Biochemist: How does a binder cover a hydrophobic patch on helices while accommodating the charged and polar groups around it? That is the problem posed by this SWIM-type domain-containing protein from aphids (Aphididae).

The target sequence is: MTSRLLPAIVQEVLDNLRKDYEQRSCIEELLLSLNSVFGSTLTEHALELIDDGSVFLILSHQRSIFQIVGSRGDIYTIMETANFCTCNFFKHQVLKDKALCCKHFLAAKVALILGSFKTKNETPEGITSIMISAYGNQES

The starting minibinder, 79 residues long, is: DRRRSRRVVRPLLKLFSRILKAFREARGRGGKRFAKRLFRIFLAALEKVARSYGDKRVREALEDLIEIMKEFRRAVERQ

Folding the sequences together gives this model.
Amino acid sequence: MTSRLLPAIVQEVLDNLRKDYEQRSCIEELLLSLNSVFGSTLTEHALELIDDGSVFLILSHQRSIFQIVGSRGDIYTIMETANFCTCNFFKHQVLKDKALCCKHFLAAKVALILGSFKTKNETPEGITSIMISAYGNQES
Amino acid sequence: DRRRSRRVVRPLLKLFSRILKAFREARGRGGKRFAKRLFRIFLAALEKVARSYGDKRVREALEDLIEIMKEFRRAVERQ
């Protein structure tokens, strides 16, 4: 069974934008591209998460995941390799191909492009527990 | 079924429409260059996914969209 098409395309577009930014270092063209692809509202929300310092890269040995801390303290897990976010918008809109991505997923990807995230080290047991919980929540 | 395969790629048509809007609204040489770059980025993404996507019918629908986009690009590049 193949993965859903729209998340795969979104991931590839973001990877190509990253490569373009790495070559040209033009923040204005990156922002214009994000606005064109995702719309200005979603892009602004993602940038706000980055500017607020809400994007964390969780590292454990050879594994990494992103976590976004919401304003109410909720934690959203982004598994980059799985094109996945644990938030309700992702579950109910993005997974159903009604939206391109959620603001948390976009924030993680843009933060990676810009190098604008906080880093937190985690134990192997800790990162494994986070990943198991994230996948478990999707079964409902 | 080709209709079902086209339904699967329908969300990409909305994204393509946004990129076409960028072309229509582009002004000056810089704006045109930006729109062409964005188009190339999107087209390359479609091509890469089409090469490896498991569902054959979805690959065929993607290839159809890719050909449409290439014809559009050629038309824009002529004038």
């Amino acid at each position: 069974m193949t993965s859903r098409l729209l998340p795969a395309i979104v991931q590839e577009v973001l990877d190509n934008l990253r490569k373009d930014y790495e070559q040209r270092s033009c923040i204005e063209e990156l922002l214009l591209s994000l606005n064109s692809v995702f719309g200005s509202t979603l892009t602004e929300h993602a940038l706000e998460l980055i500017d607020d310092g809400s994007v964390f890269l969780i590292l454990s040995h050879q594994r990494s995941i992103f976590q976004i801390v919401g304003s109410r303290g909720d934690i959203y897990t982004i598994m980059e390799t799985a094109n996945f976010c644990t938030c309700n918008f992702f579950k109910h809109q993005v997974l159903k191909d009604k939206a391109l991505c959620c603001k948390h997923f976009l924030a993680a990807k843009v933060a990676l492009i810009l190098g604008s995230f906080k880093t937190k080290n985690e134990t192997p047991e800790g990162i494994t527990s986070i990943m198991i919980s994230a996948y478990g929540n999707q079964e409902s | 079924d080709r209709r079902r395969s086209r339904r699967v790629v329908r969300p990409l048509l909305k994204l393509f429409s946004r990129i076409l809007k960028a072309f229509r609204e582009a002004r000056g040489r810089g704006g045109k260059r930006f729109a062409k770059r964005l188009f190339r980025i999107f087209l390359a993404a479609l091509e890469k996914v089409a090469r490896s996507y498991g569902d054959k019918r979805v690959r065929e629908a993607l290839e159809d969209l890719i050909e449409i986009m290439k014809e559009f690009r050629r038309a824009v590049e002529r004038q």

Structural biologist: All the structures and binding effects here come from computation rather than measurement. Residues are the binder's unless I assign them to the target.

Biochemist: In helix 2, Leu38 rests against target Ser33. How does p.Leu38Ile compare with the start?

Structural biologist: Its predicted affinity falls short. Ile38 keeps that contact, but Ile41 loses target Asn16, Leu17 and Asp20. Branching nearer the backbone may disturb how the helix sits.

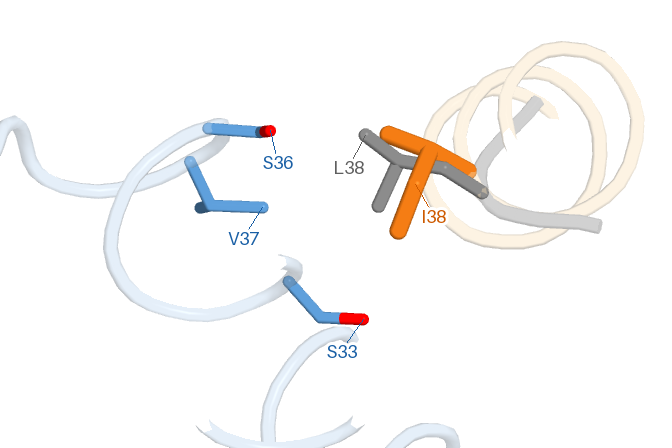
The p.Leu38Ile substitution, old side chain gray and new orange, with target Ser33, Ser36 and Val37 in blue. Dashes in these pictures mark polar contacts in a single prediction; the discussion ignores those that don't recur across predictions.

Biochemist: Leu46, also in helix 2, touches target Ile9. What is the impact of p.Leu46Val?

Structural biologist: Predicted binding strength increases, so this becomes the working design. Val46 still meets target Ile9, and Phe34 gains target Glu29. A smaller hydrophobic group may let the helix settle better.

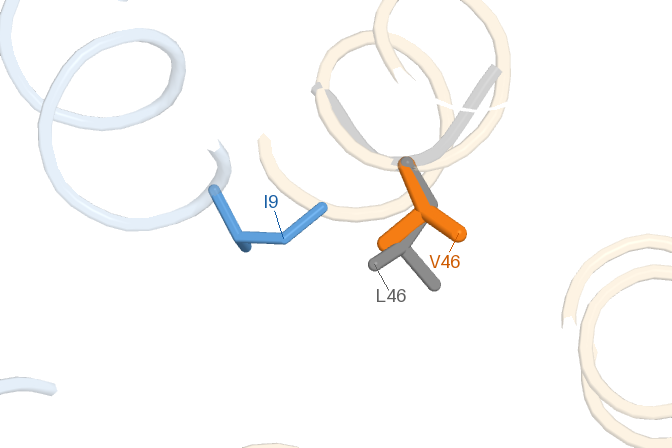
The p.Leu46Val substitution beside target Ile9.

Biochemist: Does p.Leu38Lys, replacing the leucine against target Ser33, outperform the working design?

Structural biologist: No, it is predicted to underperform badly. Lys38 keeps that contact and hydrogen-bonds to target Ser36, but that probably cannot repay the cost of partly burying a charge.

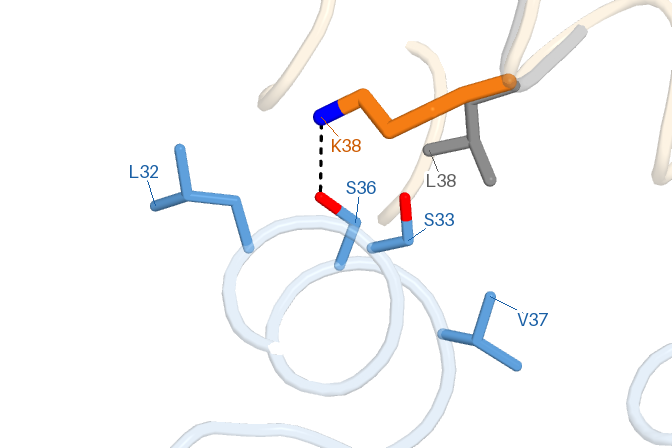
The p.Leu38Lys substitution with target Leu32, Ser33, Ser36 and Val37.

Biochemist: Ile41 contacts target Asn16, Leu17 and Asp20, while Leu62 in helix 3 meets target Leu5. How does p.Ile41Met/p.Leu62Ile bind?

Structural biologist: More weakly, in the model. Both positions keep their partners, but Tyr53 loses its contact with target Ser3 and its hydrogen bond to target Leu5's backbone. Neither substitution can be blamed separately.

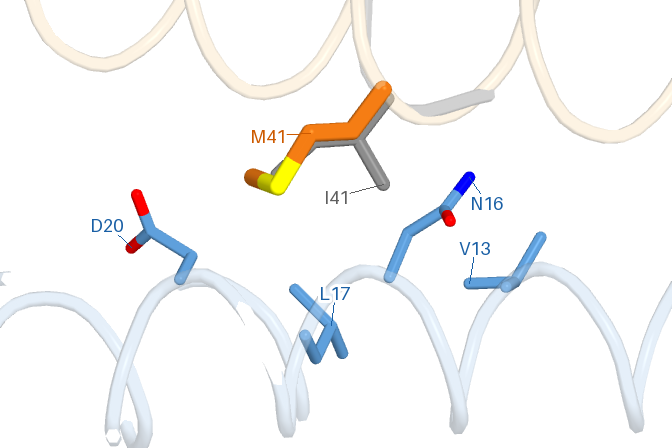
The p.Ile41Met substitution with target Val13, Asn16, Leu17 and Asp20.

Biochemist: Leu15 in helix 1 touches target Val37. Loop residue Tyr53 lies against target Thr2, Ser3 and Leu5, hydrogen-bonding to the backbone there. Should p.Leu15Tyr/p.Tyr53Arg enhance or reduce affinity?

Structural biologist: It is expected to reduce it sharply. Tyr15 reaches target Leu6 and Leu100, but Arg53 only grazes the target. Losing the loop's aromatic ring is a plausible cause, though Tyr15 may contribute.

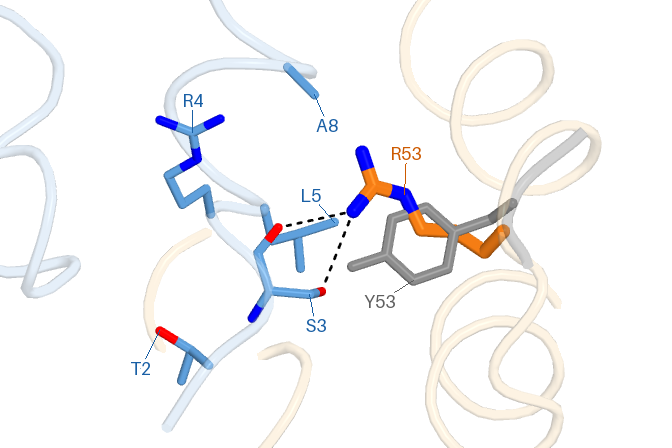
The p.Tyr53Arg substitution with target Thr2, Ser3, Arg4, Leu5 and Ala8.

Biochemist: Pro11 in helix 1 sits against target Leu6. Which binds more strongly, p.Pro11His or the working design?

Structural biologist: The working design, by a wide predicted margin. His11 adds hydrogen bonds to the backbone of target Asp97 and Lys98, yet Ile41 loses its bond to target Asn16 and Val46 leaves target Ile9. The local gain may unseat helix 2.

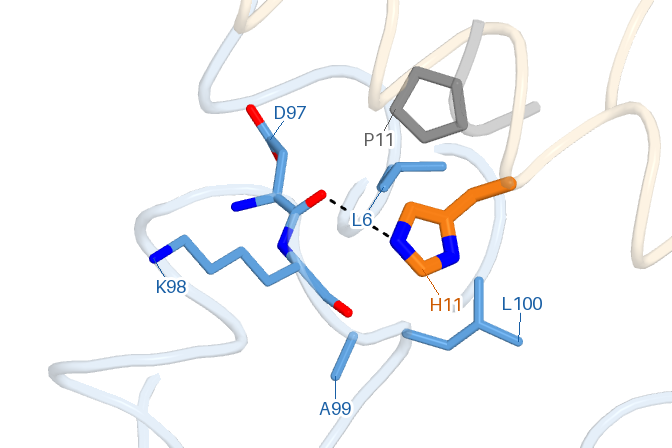
The p.Pro11His substitution with target Leu6, Asp97 and Lys98.

Biochemist: Arg18 in helix 1 hydrogen-bonds to target Val37's backbone, and Tyr53 covers the target's amino-terminal stretch. How does p.Arg18Asp/p.Tyr53Asn compare?

Structural biologist: Its computed affinity falls far short. Asp18 just brushes target Ser36, as Asn53 does target Ser3. Both seem too short to replace the lost interactions, although their effects cannot be separated.

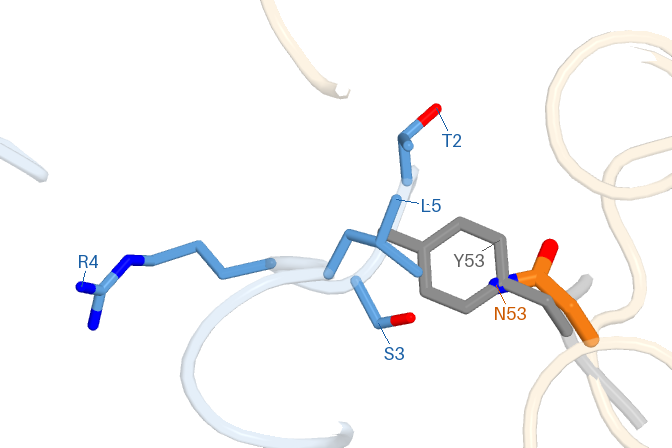
The p.Tyr53Asn substitution with target Thr2, Ser3, Arg4 and Leu5.

Biochemist: What does p.Arg18Trp/p.Arg73Ala do? Arg18 has that backbone bond, while Arg73 has no lasting target contact.

Structural biologist: Modelled binding strengthens, and both substitutions join the working design. Trp18 keeps the bond and nestles against target Ile9, Val10, Val37 and Leu100, while Lys14 gains target Leu6 and Asp97. An indole offers both a hydrogen-bond donor and a broad nonpolar face, though this pair alone cannot establish the credit.

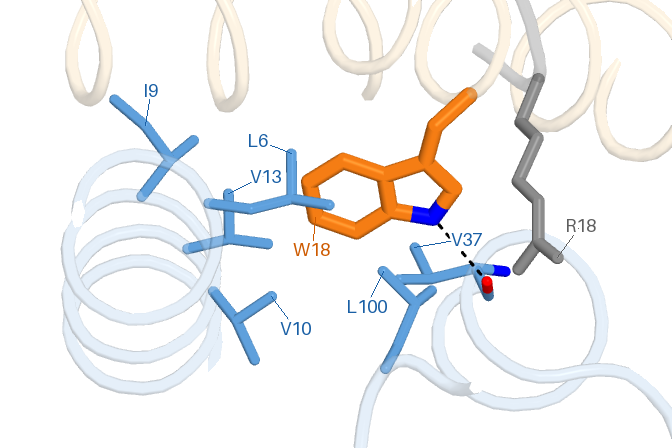
The p.Arg18Trp substitution, old binder overlaid on the new pose, with target Ile9, Val10, Val37 and Leu100.

Biochemist: Pro11 now touches target Thr2, and loop residue Gly31 has no steady target partner. Does p.Pro11Lys/p.Gly31Leu outperform the working design?

Structural biologist: No, its predicted binding is much weaker. The binder shifts, Lys11 meets target Leu6 and Lys98, Leu31 skims target Leu32, and Lys14 loses its partners. The loop may need glycine's flexibility, but either substitution could be responsible.

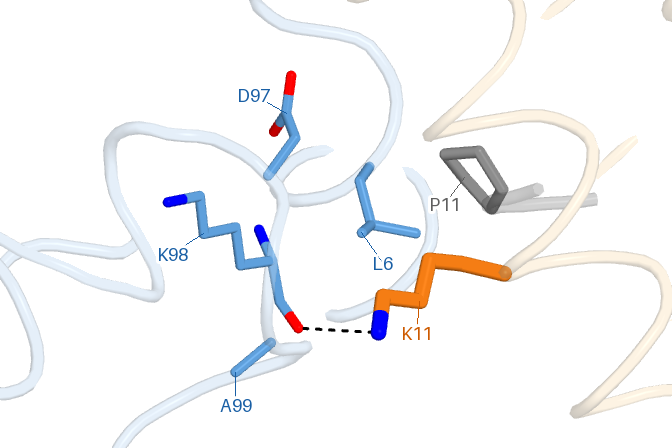
The p.Pro11Lys substitution, old binder overlaid on the new pose, with target Leu6, Asp97 and Lys98.

Biochemist: How does p.Pro11Lys alone bind, replacing only the proline against target Thr2?

Structural biologist: About as the working design does, by prediction, so Pro11 stays. Lys11 merely brushes target Leu5. That points to Leu31, alone or combined with Lys11, as the earlier problem.

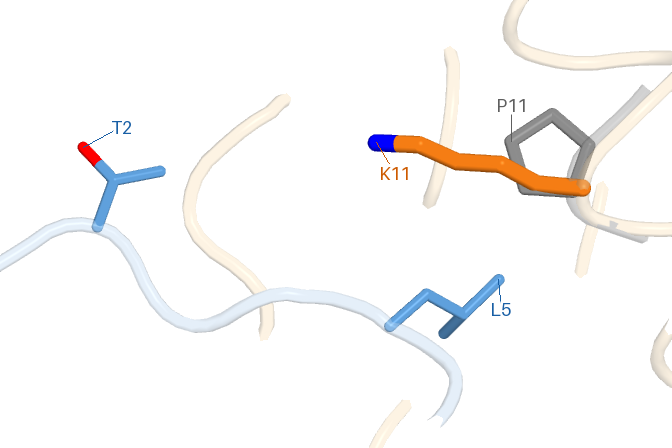
The p.Pro11Lys substitution with target Thr2 and Leu5.

Biochemist: Ala26 in helix 1 scarcely reaches target Ser36. Should p.Ala26Leu raise or lower affinity?

Structural biologist: A large drop is expected. Leu26 presses against target Leu32 and Ser36, but Arg29 loses target Asn35 and Ser40, and Lys14 leaves target Leu6. The extra bulk may prop the helix away.

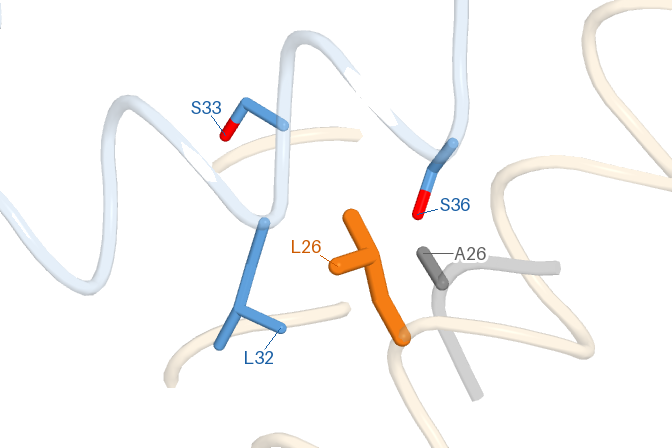
The p.Ala26Leu substitution with target Leu32, Ser33 and Ser36.

Biochemist: Ser5, early in helix 1, makes no persistent target contact. How does p.Ser5Leu rank against the working design?

Structural biologist: They look equivalent in the predictions, and Ser5 stays. Arg29 loses its bond to target Ser40, but the leucine remains off the interface, which probably explains the tolerance.

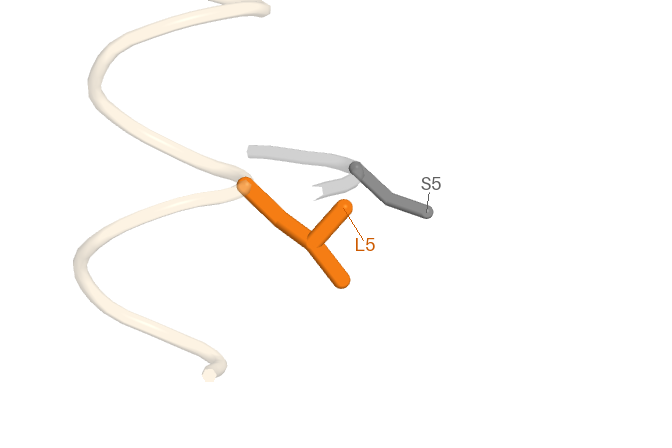
The p.Ser5Leu substitution, with no target residue close enough to draw.

Biochemist: Neither Arg4 in helix 1 nor Ala35 in helix 2 steadily engages the target. How does p.Arg4Glu/p.Ala35Val compare?

Structural biologist: It falls short in predicted affinity. Neither replacement engages the target, while Arg29 loses target Ser40 and Leu38 loses target Val37. The effect seems indirect, and the contacts leave its cause unclear.

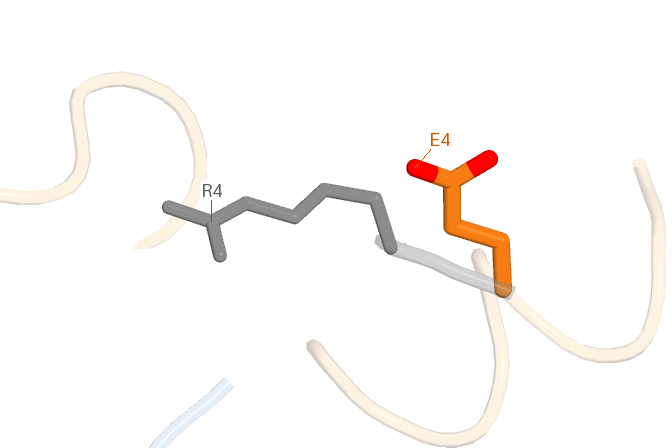
The p.Arg4Glu substitution, with no target residue nearby.

Biochemist: Ala22 in helix 1 lightly touches target Ser36 and Val37. What is the effect of p.Ala22Thr?

Structural biologist: Computed binding strength decreases greatly. Thr22 hydrogen-bonds to target Ser36, but Lys14 loses its partners and Leu15 leaves target Ile9. A branched side chain may be too large here.

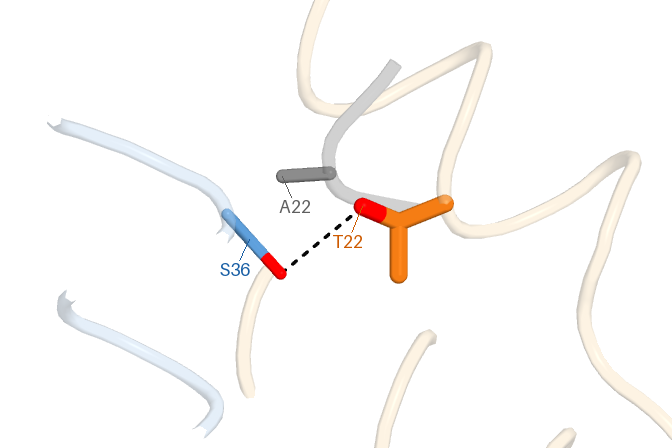
The p.Ala22Thr substitution, old binder overlaid on the new pose, with target Ser36.

Biochemist: Trp18 covers target Ile9, Val10, Val37 and Leu100. Does the reversion p.Trp18Arg outperform the working design?

Structural biologist: No, it is predicted to underperform. Arg18 retains only the bond to target Val37's backbone. Since Ala73 remains, this isolates a benefit of tryptophan, probably from its nonpolar packing.

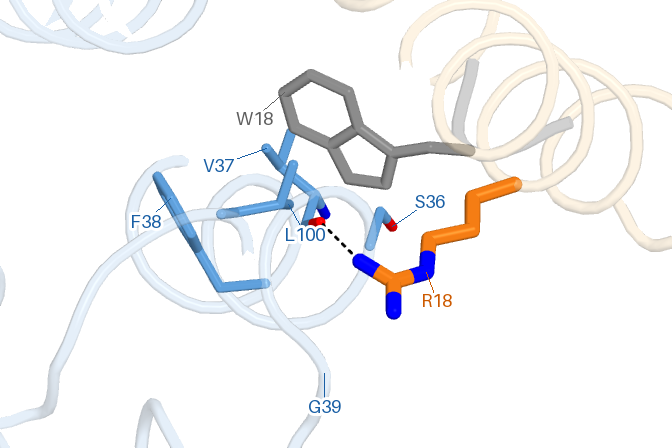
The p.Trp18Arg substitution with target Ser36, Val37 and Leu100.

Biochemist: Lys14 in helix 1 lies along target Leu6 and hydrogen-bonds to target Asp97's backbone. How does p.Lys14Glu bind?

Structural biologist: Far more weakly, in the model. Glu14 finds no stable partner, and Trp18 loses target Val10 and its backbone bond. Glutamate cannot donate lysine's hydrogen bond, and target Asp97 may repel it.

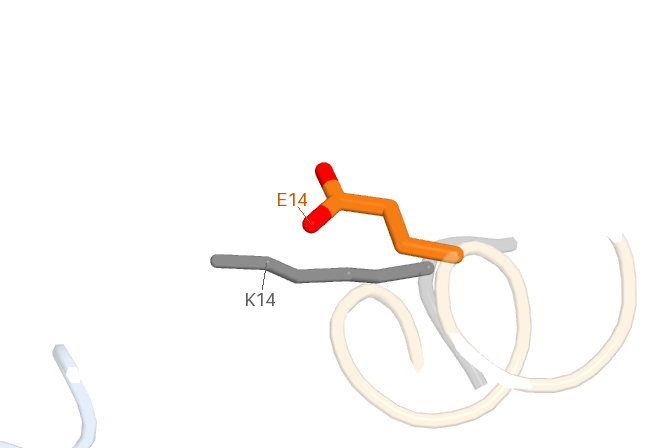
The p.Lys14Glu substitution, with no target residue within drawing range.

Biochemist: Which design is best overall?

Structural biologist: The one carrying p.Arg18Trp/p.Leu46Val/p.Arg73Ala, with a confidently modelled interface and far better predicted binding than the start.

Its sequence is: DRRRSRRVVRPLLKLFSWILKAFREARGRGGKRFAKRLFRIFLAAVEKVARSYGDKRVREALEDLIEIMKEFARAVERQ

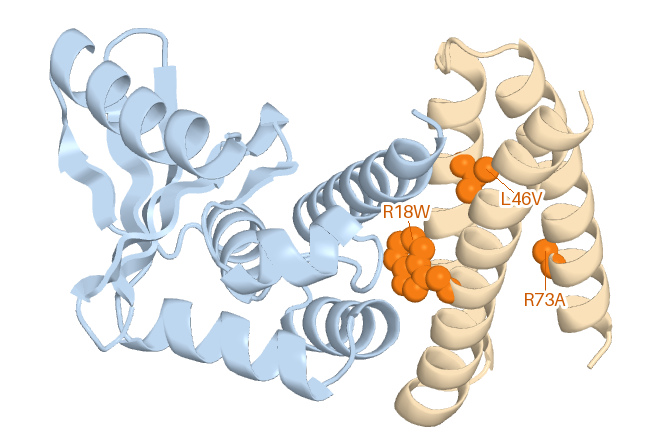
The final complex, target pale blue and binder pale orange, with side chains that differ from the start as orange spheres.

Biochemist: What does this target want from a binder?

Structural biologist: The predictions favor nonpolar coverage combined with hydrogen bonds to the target's backbone. On helix 1, that means aromatic Trp18 over target Ile9, Val10, Val37 and Leu100, supported by Leu15, with Lys14 reaching target Asp97. On helix 2, they favor leucine at 38 and compact valine at 46, while Phe34, Ile41, Phe42 and Val49 supply packing. Arg37 and Lys48 form salt bridges with target Asp20 and Glu12. Tyr53 appears worth keeping against target Leu5, although it changes only in paired substitutions.

They disfavor negative charge at 14, lysine or isoleucine at 38, histidine at 11, extra bulk at 22 or 26, and probably leucine at 31. A new local contact often accompanies losses elsewhere, so the predictions favor substitutions that keep both helices seated.